Notes on a nanobody against a predicted cysteine synthase: reading an interface one mutation at a time

The target was a predicted cysteine synthase from Clostridium kluyveri, possibly just one domain of it. Enzymes of this family carry out the last step in making the amino acid cysteine.

Target sequence: MIEDVEEKGLINKDTVIIEPISGNTGIGLAFVAAAKRYHIIITMPESMSDERKKPLKALNVELILTPAKDGMKGAIRRAEELSFQIENSFQPQQ

The binder was a nanobody, a single antibody domain that reaches its target mostly through three loops, CDR1, CDR2 and CDR3. Residues are numbered straight along each chain as shown, not by an antibody scheme.

Starting design: QVQLVESGGGVVQAGGSLRLSCAASGSRVIRIELAWYRQAPGNVRRLVAAINAGDGSTNYEDSVRGRFTISRDNAENTVSLQMNSLKPEDTAIYYCNVEYRRLFETEPYDSWGQGTQVTVSS

Computed backbone of the complex, before any changes:
Amino acid sequence: MIEDVEEKGLINKDTVIIEPISGNTGIGLAFVAAAKRYHIIITMPESMSDERKKPLKALNVELILTPAKDGMKGAIRRAEELSFQIENSFQPQQ
Amino acid sequence: QVQLVESGGGVVQAGGSLRLSCAASGSRVIRIELAWYRQAPGNVRRLVAAINAGDGSTNYEDSVRGRFTISRDNAENTVSLQMNSLKPEDTAIYYCNVEYRRLFETEPYDSWGQGTQVTVSS
Repeated sequence: MIEDVEEKGLINKDTVIIEPISGNTGIGLAFVAAAKRYHIIITMPESMSDERKKPLKALNVELILTPAKDGMKGAIRRAEELSFQIENSFQPQQ
Repeated sequence: QVQLVESGGGVVQAGGSLRLSCAASGSRVIRIELAWYRQAPGNVRRLVAAINAGDGSTNYEDSVRGRFTISRDNAENTVSLQMNSLKPEDTAIYYCNVEYRRLFETEPYDSWGQGTQVTVSS
């Protein structure tokens, strides 16, 4: 995914990647993005288990927790809001 | 750091209109709130209008509600203030303000423009 988006010219070294996590797929994206030295923000509900949070905190990514009551829709909404708050951002699932 | 460039001030007759614009650029920051403030001679700087950078919700000083409109353009990273039905009491220096934070930080910062004069003659 990251390499494909790079080839299409959709991101550059200054781009902030924004990804709401819905499971283990987002953790894999965070590993690849961190290894390639991209800046990445992960949004996720605060109710997610510590086992999902720990790998992300060990990476140099910014983790934004959203209210548990809003579930995954809350994490998605926060990612969309962040895309308006940050110059030069990219959401891979868009 | 967020850099601000203001434009659009000037002299206008009462009842007229002006549009202020502020280009707010900065890499690797999360914008929280964009706002216009004004300062009349001998007074403190006061909020005129604000817009939330995330959800787009707005807030206005009572005296300008219904006459002024704050808006943003995400593609150009600008915030604008459309000022209609201008009154002599709207005469002031108008300042653009951006509240933001940096990636990986929680502490907010403010950046201010240099100000643009708006003068409304009767």

Everything here, structures and binding effects alike, was computed, not measured. Whether any of these proteins really binds is unknown.

The starting design sat against a helix running from the target's Arg78 to Gln85, the loop just after it, and neighboring strands and loops around His39 and Glu62. From CDR1, the binder's Arg28 formed a salt bridge with Asp14 and lay against His39, Ile30 rested on Leu82, Gln85 and Ile86, and Arg31 bonded to Gln85 and paired with Glu87. From CDR3, Arg101 paired with Glu62, Leu103 covered His39 and Ile41, and Phe104 lay over Asn60, Val61 and Glu62. CDR2 sat at the edge, with Asp55 uncomfortably near Glu81, another negative charge. This design was the first running best.

1. The first variant joined two mutations, glycine 54 to phenylalanine in CDR2 and phenylalanine 104 to histidine in CDR3. Gly54 had only grazed Glu81, Phe84 and Gln85. Phe104 packed on Asn60, Val61 and Glu62, and its backbone hydrogen-bonded to Glu62. Binding strength for the double variant seemed, by prediction, far lower than for the running best, so the starting design stayed. The model gave no trustworthy placement, so the new contacts can't be read. Histidine is more polar than phenylalanine, which may have suited that spot poorly, but the pair can't be separated.

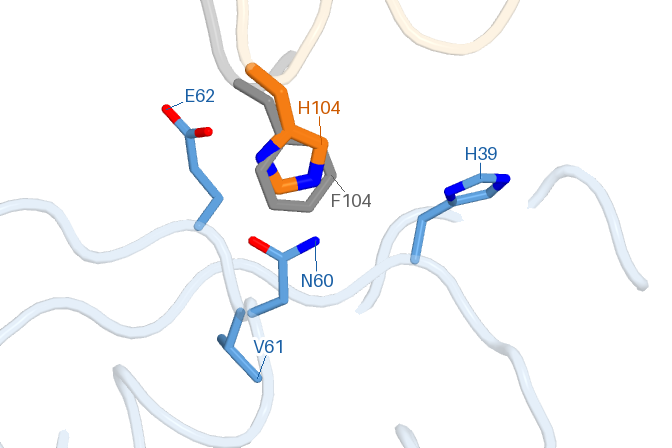
Close-up of phenylalanine 104 to histidine, with the old side chain in gray, the new one in orange and the target's His39, Asn60, Val61 and Glu62 in blue. Dashes in these pictures mark polar contacts in a single prediction; the text goes by what most predictions agree on, which may be fewer bonds.

2. Next came phenylalanine 104 to leucine, alone. The old ring had the same contacts as before, with Asn60, Val61 and Glu62. Status of phenylalanine 104 to leucine: predicted affinity improved clearly over the running best, and leucine was carried forward. Leu104 still packed on Asn60 and Glu62 and kept the backbone hydrogen bond to Glu62, though it let go of Val61. Asp55 was also no longer close to Glu81. My inference is that a smaller greasy side chain was enough here, and perhaps an easier fit.

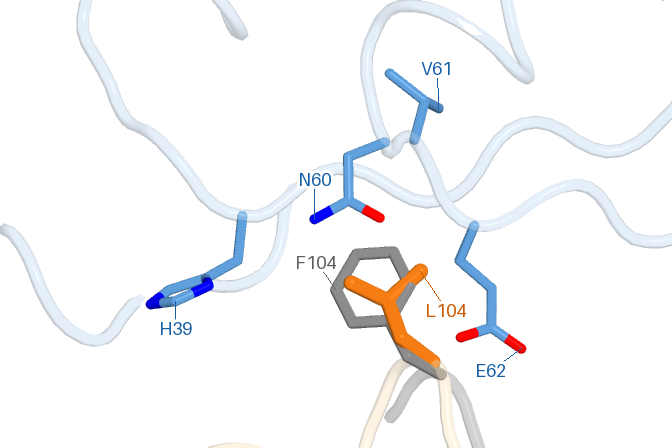
Close-up of phenylalanine 104 to leucine, with the target's His39, Asn60, Val61 and Glu62.

3. Then isoleucine 30 to tyrosine, in CDR1. Ile30 had been packed on the target's Leu82, Gln85 and Ile86. Here's my read on isoleucine 30 to tyrosine: probably a large loss in affinity, going by the prediction. The running best was unchanged. No reliable position emerged for Tyr30. Tyrosine is bulkier and more polar than isoleucine, and either trait could have been a poor match for a largely greasy pocket.

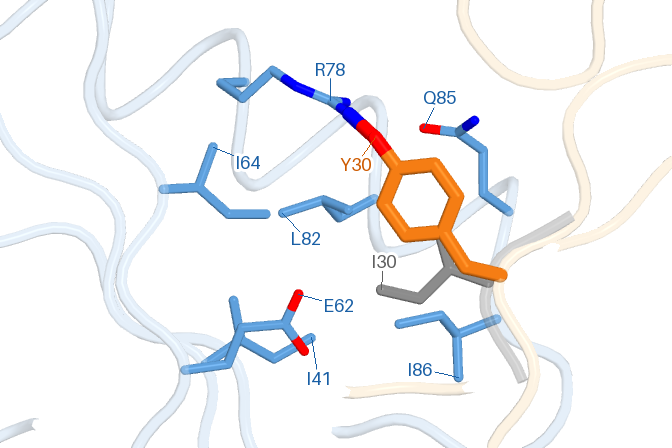
Close-up of isoleucine 30 to tyrosine, with the target's Ile41, Glu62, Ile64, Arg78, Leu82, Gln85 and Ile86.

4. The following mutation was arginine 31 to alanine. In the running best, the Arg31 side chain hydrogen-bonded to the backbone of Phe84 and Gln85 and packed on Gln85, while its own backbone also bonded to Gln85. Carrying alanine 31, the binder was predicted to form an interaction with the target far weaker than that of the running best, which therefore stood. The predicted complex was too uncertain to show what replaced those contacts. Alanine has neither the length nor the positive charge of arginine, and that loss is the likely reason.

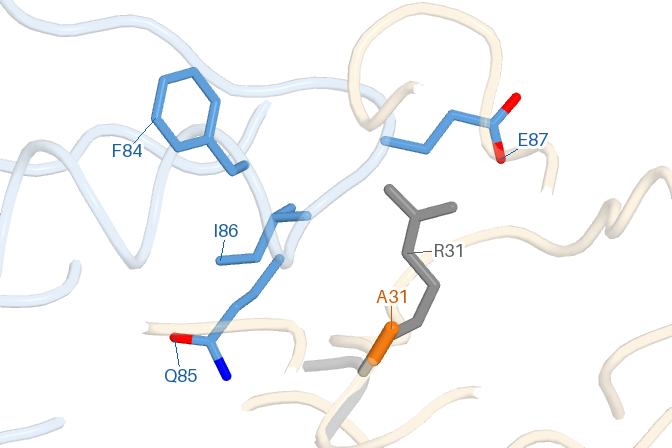
Close-up of arginine 31 to alanine, the variant laid onto the earlier design's pose, with the target's Phe84, Gln85, Ile86 and Glu87.

5. Alanine 53 to glutamine moved us to CDR2. Ala53 had made only glancing contact with Glu81, Phe84 and Gln85. Binding strength for the glutamine 53 variant seemed level with the running best, as predicted, and the mutation was not carried forward. Gln53 grazed the same three residues, and Leu103 no longer packed on His39. With so little changed at position 53 itself, a longer polar side chain apparently found nothing new to hold.

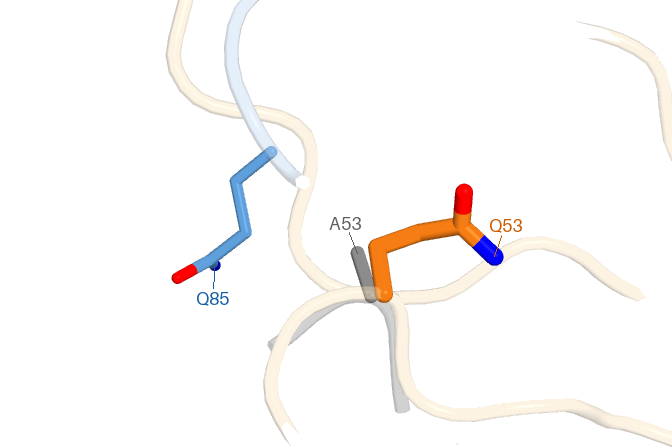
Close-up of alanine 53 to glutamine, with the target's Gln85.

6. Back to CDR1, with arginine 31 to isoleucine. The contacts at stake were those of Arg31 again: side-chain hydrogen bonds to the backbone of Phe84 and Gln85, packing on Gln85, and backbone bonds to Gln85. Status of arginine 31 to isoleucine: predicted affinity diminished greatly versus the running best, which was kept. Once more the modelled pose couldn't be trusted. Isoleucine has more bulk than alanine but no charge and no side-chain hydrogen bonding, so bulk alone probably doesn't stand in for arginine.

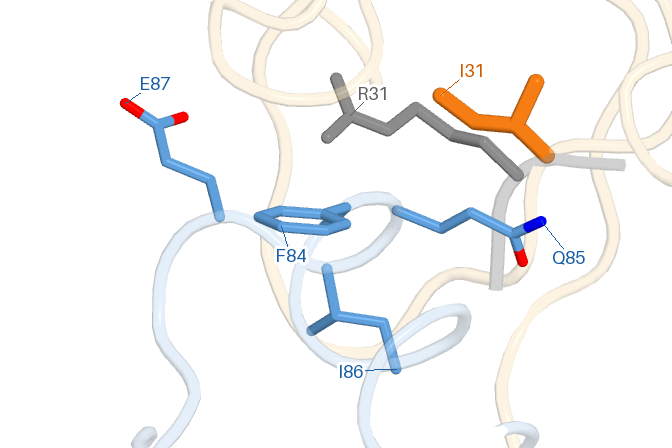
Close-up of arginine 31 to isoleucine, with the target's Phe84, Gln85, Ile86 and Glu87.

7. This variant paired serine 27 to glycine with leucine 104 to tyrosine. Ser27 had brushed Glu87, while Leu104 packed on Asn60 and Glu62 and held its backbone bond to Glu62. Here's my read on the pair: probably a clear loss in affinity, if the prediction holds. Neither mutation was kept. Yet Tyr104 gained a hydrogen bond to His39, packed on Val61 and Glu62, and kept the backbone bond. Arg28 picked up contacts with Asp14 and Val16, and Asp55 was again close to Glu81. On balance the contacts don't explain the drop, and the two mutations can't be told apart.

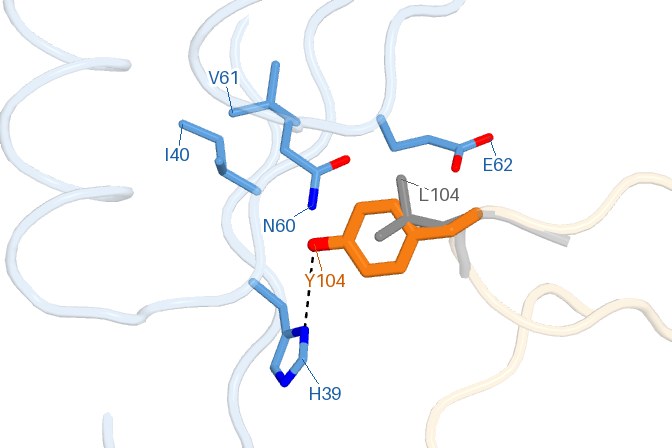
Close-up of leucine 104 to tyrosine, with the target's His39, Ile40, Asn60, Val61 and Glu62.

8. Leucine 103 to methionine stayed in CDR3. Leu103 had packed on the target's Val16 and His39. Carrying methionine 103, the binder was predicted to form an interaction with the target that matched that of the running best, so leucine remained. Met103 covered Val16 and His39 and reached Ile41 as well. Both side chains are greasy and similar in size, which probably explains why the swap mattered so little.

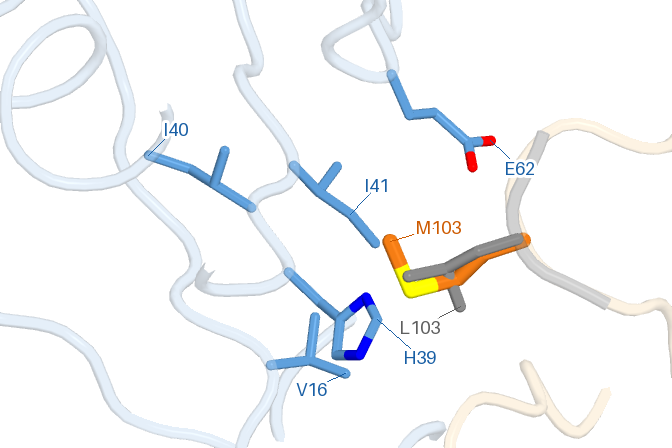
Close-up of leucine 103 to methionine, with the target's Val16, His39, Ile40, Ile41 and Glu62.

9. Two CDR1 mutations came together here: arginine 28 to valine and arginine 31 to tyrosine. Arg28 had its salt bridge with Asp14 and lay on His39. Arg31 held Phe84 and Gln85 through the bonds already described. Binding strength for this double variant seemed far lower than for the running best, by prediction, and the running best carried on. No dependable pose came out. Two positive charges vanished at once beside an acidic stretch of target, which may have hurt, but the share of each mutation is unknown.

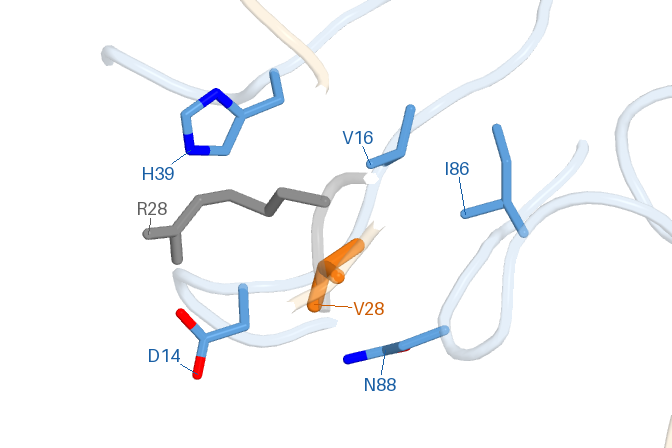
Close-up of arginine 28 to valine, the variant laid onto the earlier design's pose, with the target's Asp14, Val16, His39, Ile86 and Asn88.

10. Arginine 101 to tyrosine tested the other end of the interface. Arg101, in CDR3, had formed a salt bridge with the target's Glu62. Status of arginine 101 to tyrosine: predicted affinity diminished greatly versus the running best, and arginine stayed. The model left the new arrangement unresolved. Tyrosine carries no positive charge to pair with Glu62, which is the simplest likely reason.

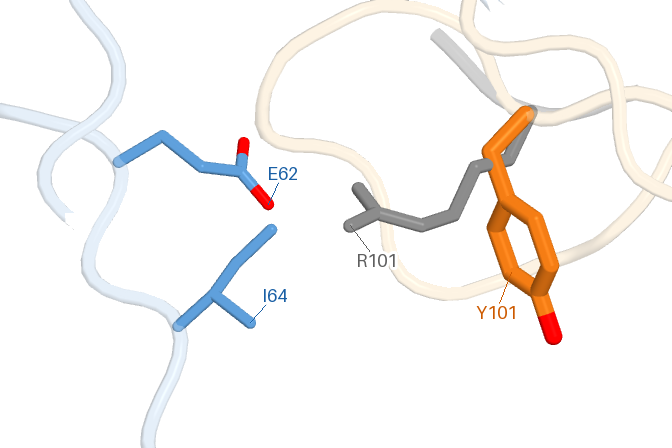
Close-up of arginine 101 to tyrosine, the variant laid onto the earlier design's pose, with the target's Glu62 and Ile64.

11. The next pair was glutamate 33 to aspartate and alanine 53 to isoleucine. Glu33 had no steady contact with the target, and Ala53 only skimmed Glu81, Phe84 and Gln85. Here's my read on this pair: probably no real difference in affinity, on the computed evidence. The running best did not change. Asp33 remained out of contact, while Ile53 now packed on Gln85 and Arg72 on Phe84. Against that, Arg31 lost its packing on Gln85, Asn77 lost its packing on Glu87, and Asp55 came near Glu81. The gains and losses may simply have cancelled.

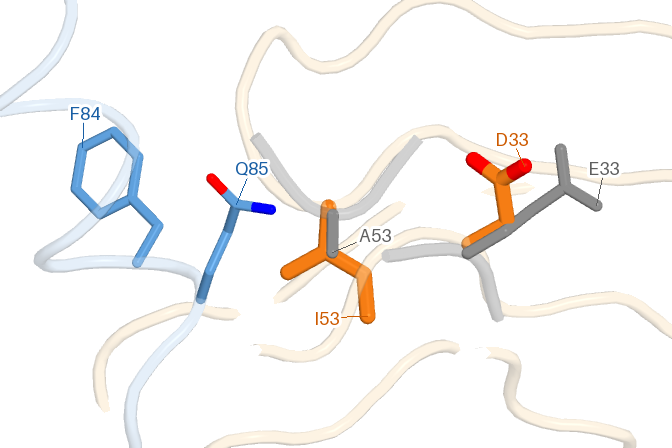
Close-up of alanine 53 to isoleucine and glutamate 33 to aspartate, with the target's Phe84 and Gln85.

12. Another CDR1 pair followed, glycine 26 to lysine and isoleucine 32 to phenylalanine. Gly26 had given a backbone hydrogen bond to Glu87, and Ile32 had touched Gln85 only lightly. Carrying both mutations, the binder was predicted to form an interaction with the target far weaker than that of the running best, so neither was kept. Lys26 packed on Glu87 but the backbone bond was gone. Phe32 still just touched Gln85, and Asn74 came away from Phe84. Those losses may have contributed, though they look small beside the size of the drop.

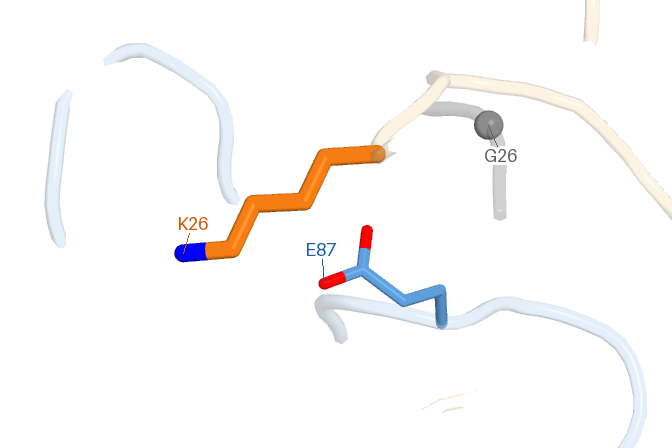
Close-up of glycine 26 to lysine, with the target's Glu87.

13. Here arginine 31 to lysine was combined with glycine 54 to alanine. Arg31 still had its side-chain bonds to the backbone of Phe84 and Gln85, plus its backbone bonds to Gln85. Gly54 merely grazed Glu81, Phe84 and Gln85. Binding strength for this variant seemed clearly higher than for the running best, again as a prediction, and both mutations were carried forward. Lys31 kept the backbone bonds but lost the side-chain ones. Ala54 packed on Glu81 and Gln85, and Asn77 gained a hydrogen bond to Glu87. Lysine keeps the positive charge that alanine and isoleucine lacked, which may be why it was tolerated. Which mutation brought the gain is open.

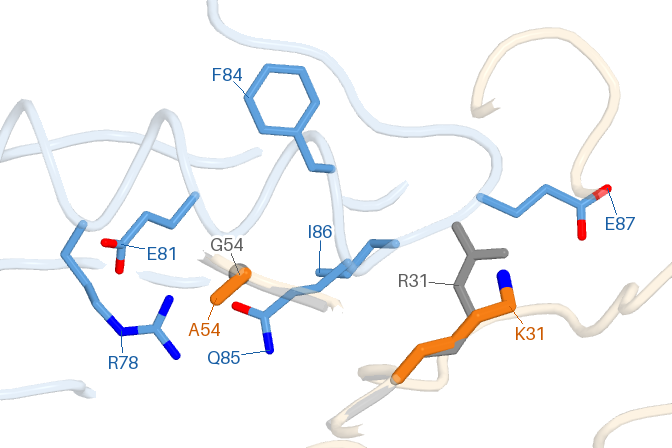
Close-up of arginine 31 to lysine and glycine 54 to alanine, with the target's Arg78, Glu81, Phe84, Gln85, Ile86 and Glu87.

14. Position 54 came up again, now alanine to arginine. Ala54 had been packing on Glu81 and Gln85. Status of alanine 54 to arginine: predicted affinity retained from the running best, and alanine stayed in place. Arg54 formed a salt bridge with Glu81 and packed on Arg78, Glu81 and Gln85. It also set its positive charge near that of Arg78, and this repulsion may have offset the new attraction.

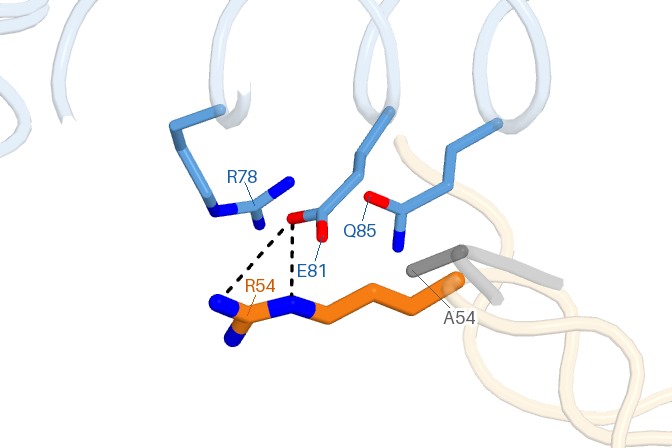
Close-up of alanine 54 to arginine, with the target's Arg78, Glu81 and Gln85.

15. Serine 27 to proline came with arginine 28 to aspartate. Ser27 had no steady contact at this stage. Arg28 had a salt bridge with Asp14, a hydrogen bond to His39 and packing on His39. Here's my read on the pair: probably a large loss in affinity, according to the prediction. The running best held. The pose was again too doubtful to interpret. Aspartate would put a negative charge where arginine had faced Asp14, a likely clash of charges, although proline may have played its part.

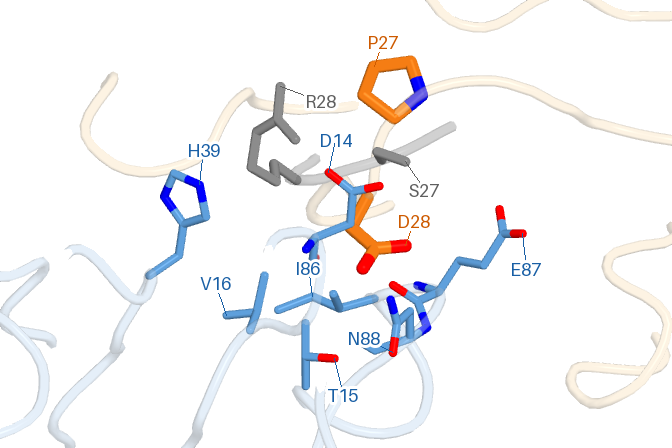
Close-up of arginine 28 to aspartate and serine 27 to proline, the variant laid onto the earlier design's pose, with the target's Asp14, Thr15, Val16, His39, Ile86, Glu87 and Asn88.

16. Arginine 28 to leucine was made on its own. The old side chain had the same salt bridge with Asp14 and the same hydrogen bond and packing on His39. Carrying leucine 28, the binder was predicted to form an interaction with the target clearly stronger than that of the running best, and leucine was carried forward. The salt bridge and hydrogen bond were gone, and Leu28 packed on Asp14 and His39 instead. It seems greasy contact could more than replace the charge here.

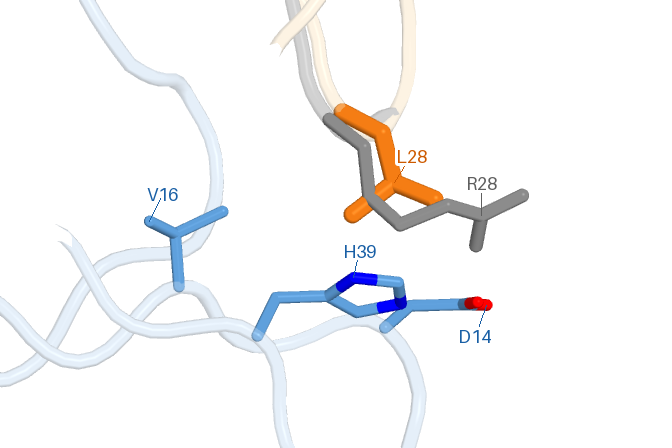
Close-up of arginine 28 to leucine, with the target's Asp14, Val16 and His39.

That last variant was the overall best, and its predicted binding was far stronger than the starting design's. It carried four mutations: arginine 28 to leucine, arginine 31 to lysine, glycine 54 to alanine and phenylalanine 104 to leucine.

Final design: QVQLVESGGGVVQAGGSLRLSCAASGSLVIKIELAWYRQAPGNVRRLVAAINAADGSTNYEDSVRGRFTISRDNAENTVSLQMNSLKPEDTAIYYCNVEYRRLLETEPYDSWGQGTQVTVSS

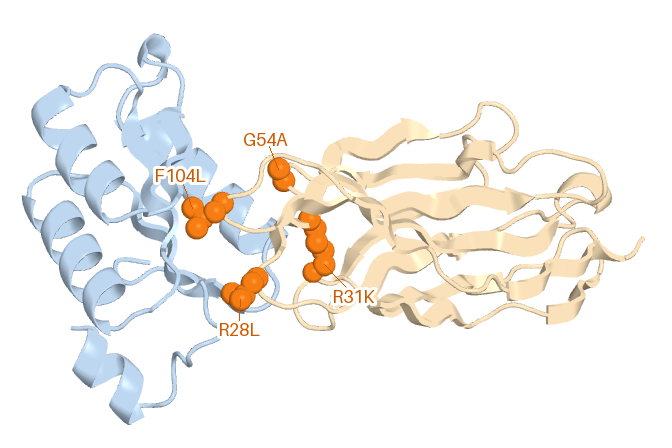
The whole final complex, with the target in pale blue, the binder in pale orange and the side chains that differ from the start as orange spheres.

So what did this target want from a binder, as far as the predictions go? They favored a positive charge at two places. At position 101, arginine paired with Glu62, and tyrosine fared far worse. At position 31, arginine and lysine both served, while alanine and isoleucine each failed alone.

They favored greasy side chains at four more. Isoleucine 30 sat on Leu82, Gln85 and Ile86, and tyrosine was a poor substitute. At 103, leucine and methionine did equally well against Val16 and His39. At 104, leucine beat phenylalanine; histidine and tyrosine did badly, but only in company with other mutations. At 28, leucine beat arginine. Valine and aspartate there also came in failed pairs, so they prove less, though a negative charge facing Asp14 is best avoided.

CDR2 was more forgiving. Position 53 accepted glutamine, and isoleucine alongside a second mutation, without real change. At 54, a small alanine suited Glu81 and Gln85, and arginine did no better. Near Gly26, whose backbone held Glu87, caution seems wise, since the one pair that altered it lost heavily.

The broad lesson, still only a predicted one, is to keep positive charge at 31 and 101, place modest greasy side chains at 28, 30, 103 and 104, and not expect every added contact to bring tighter binding.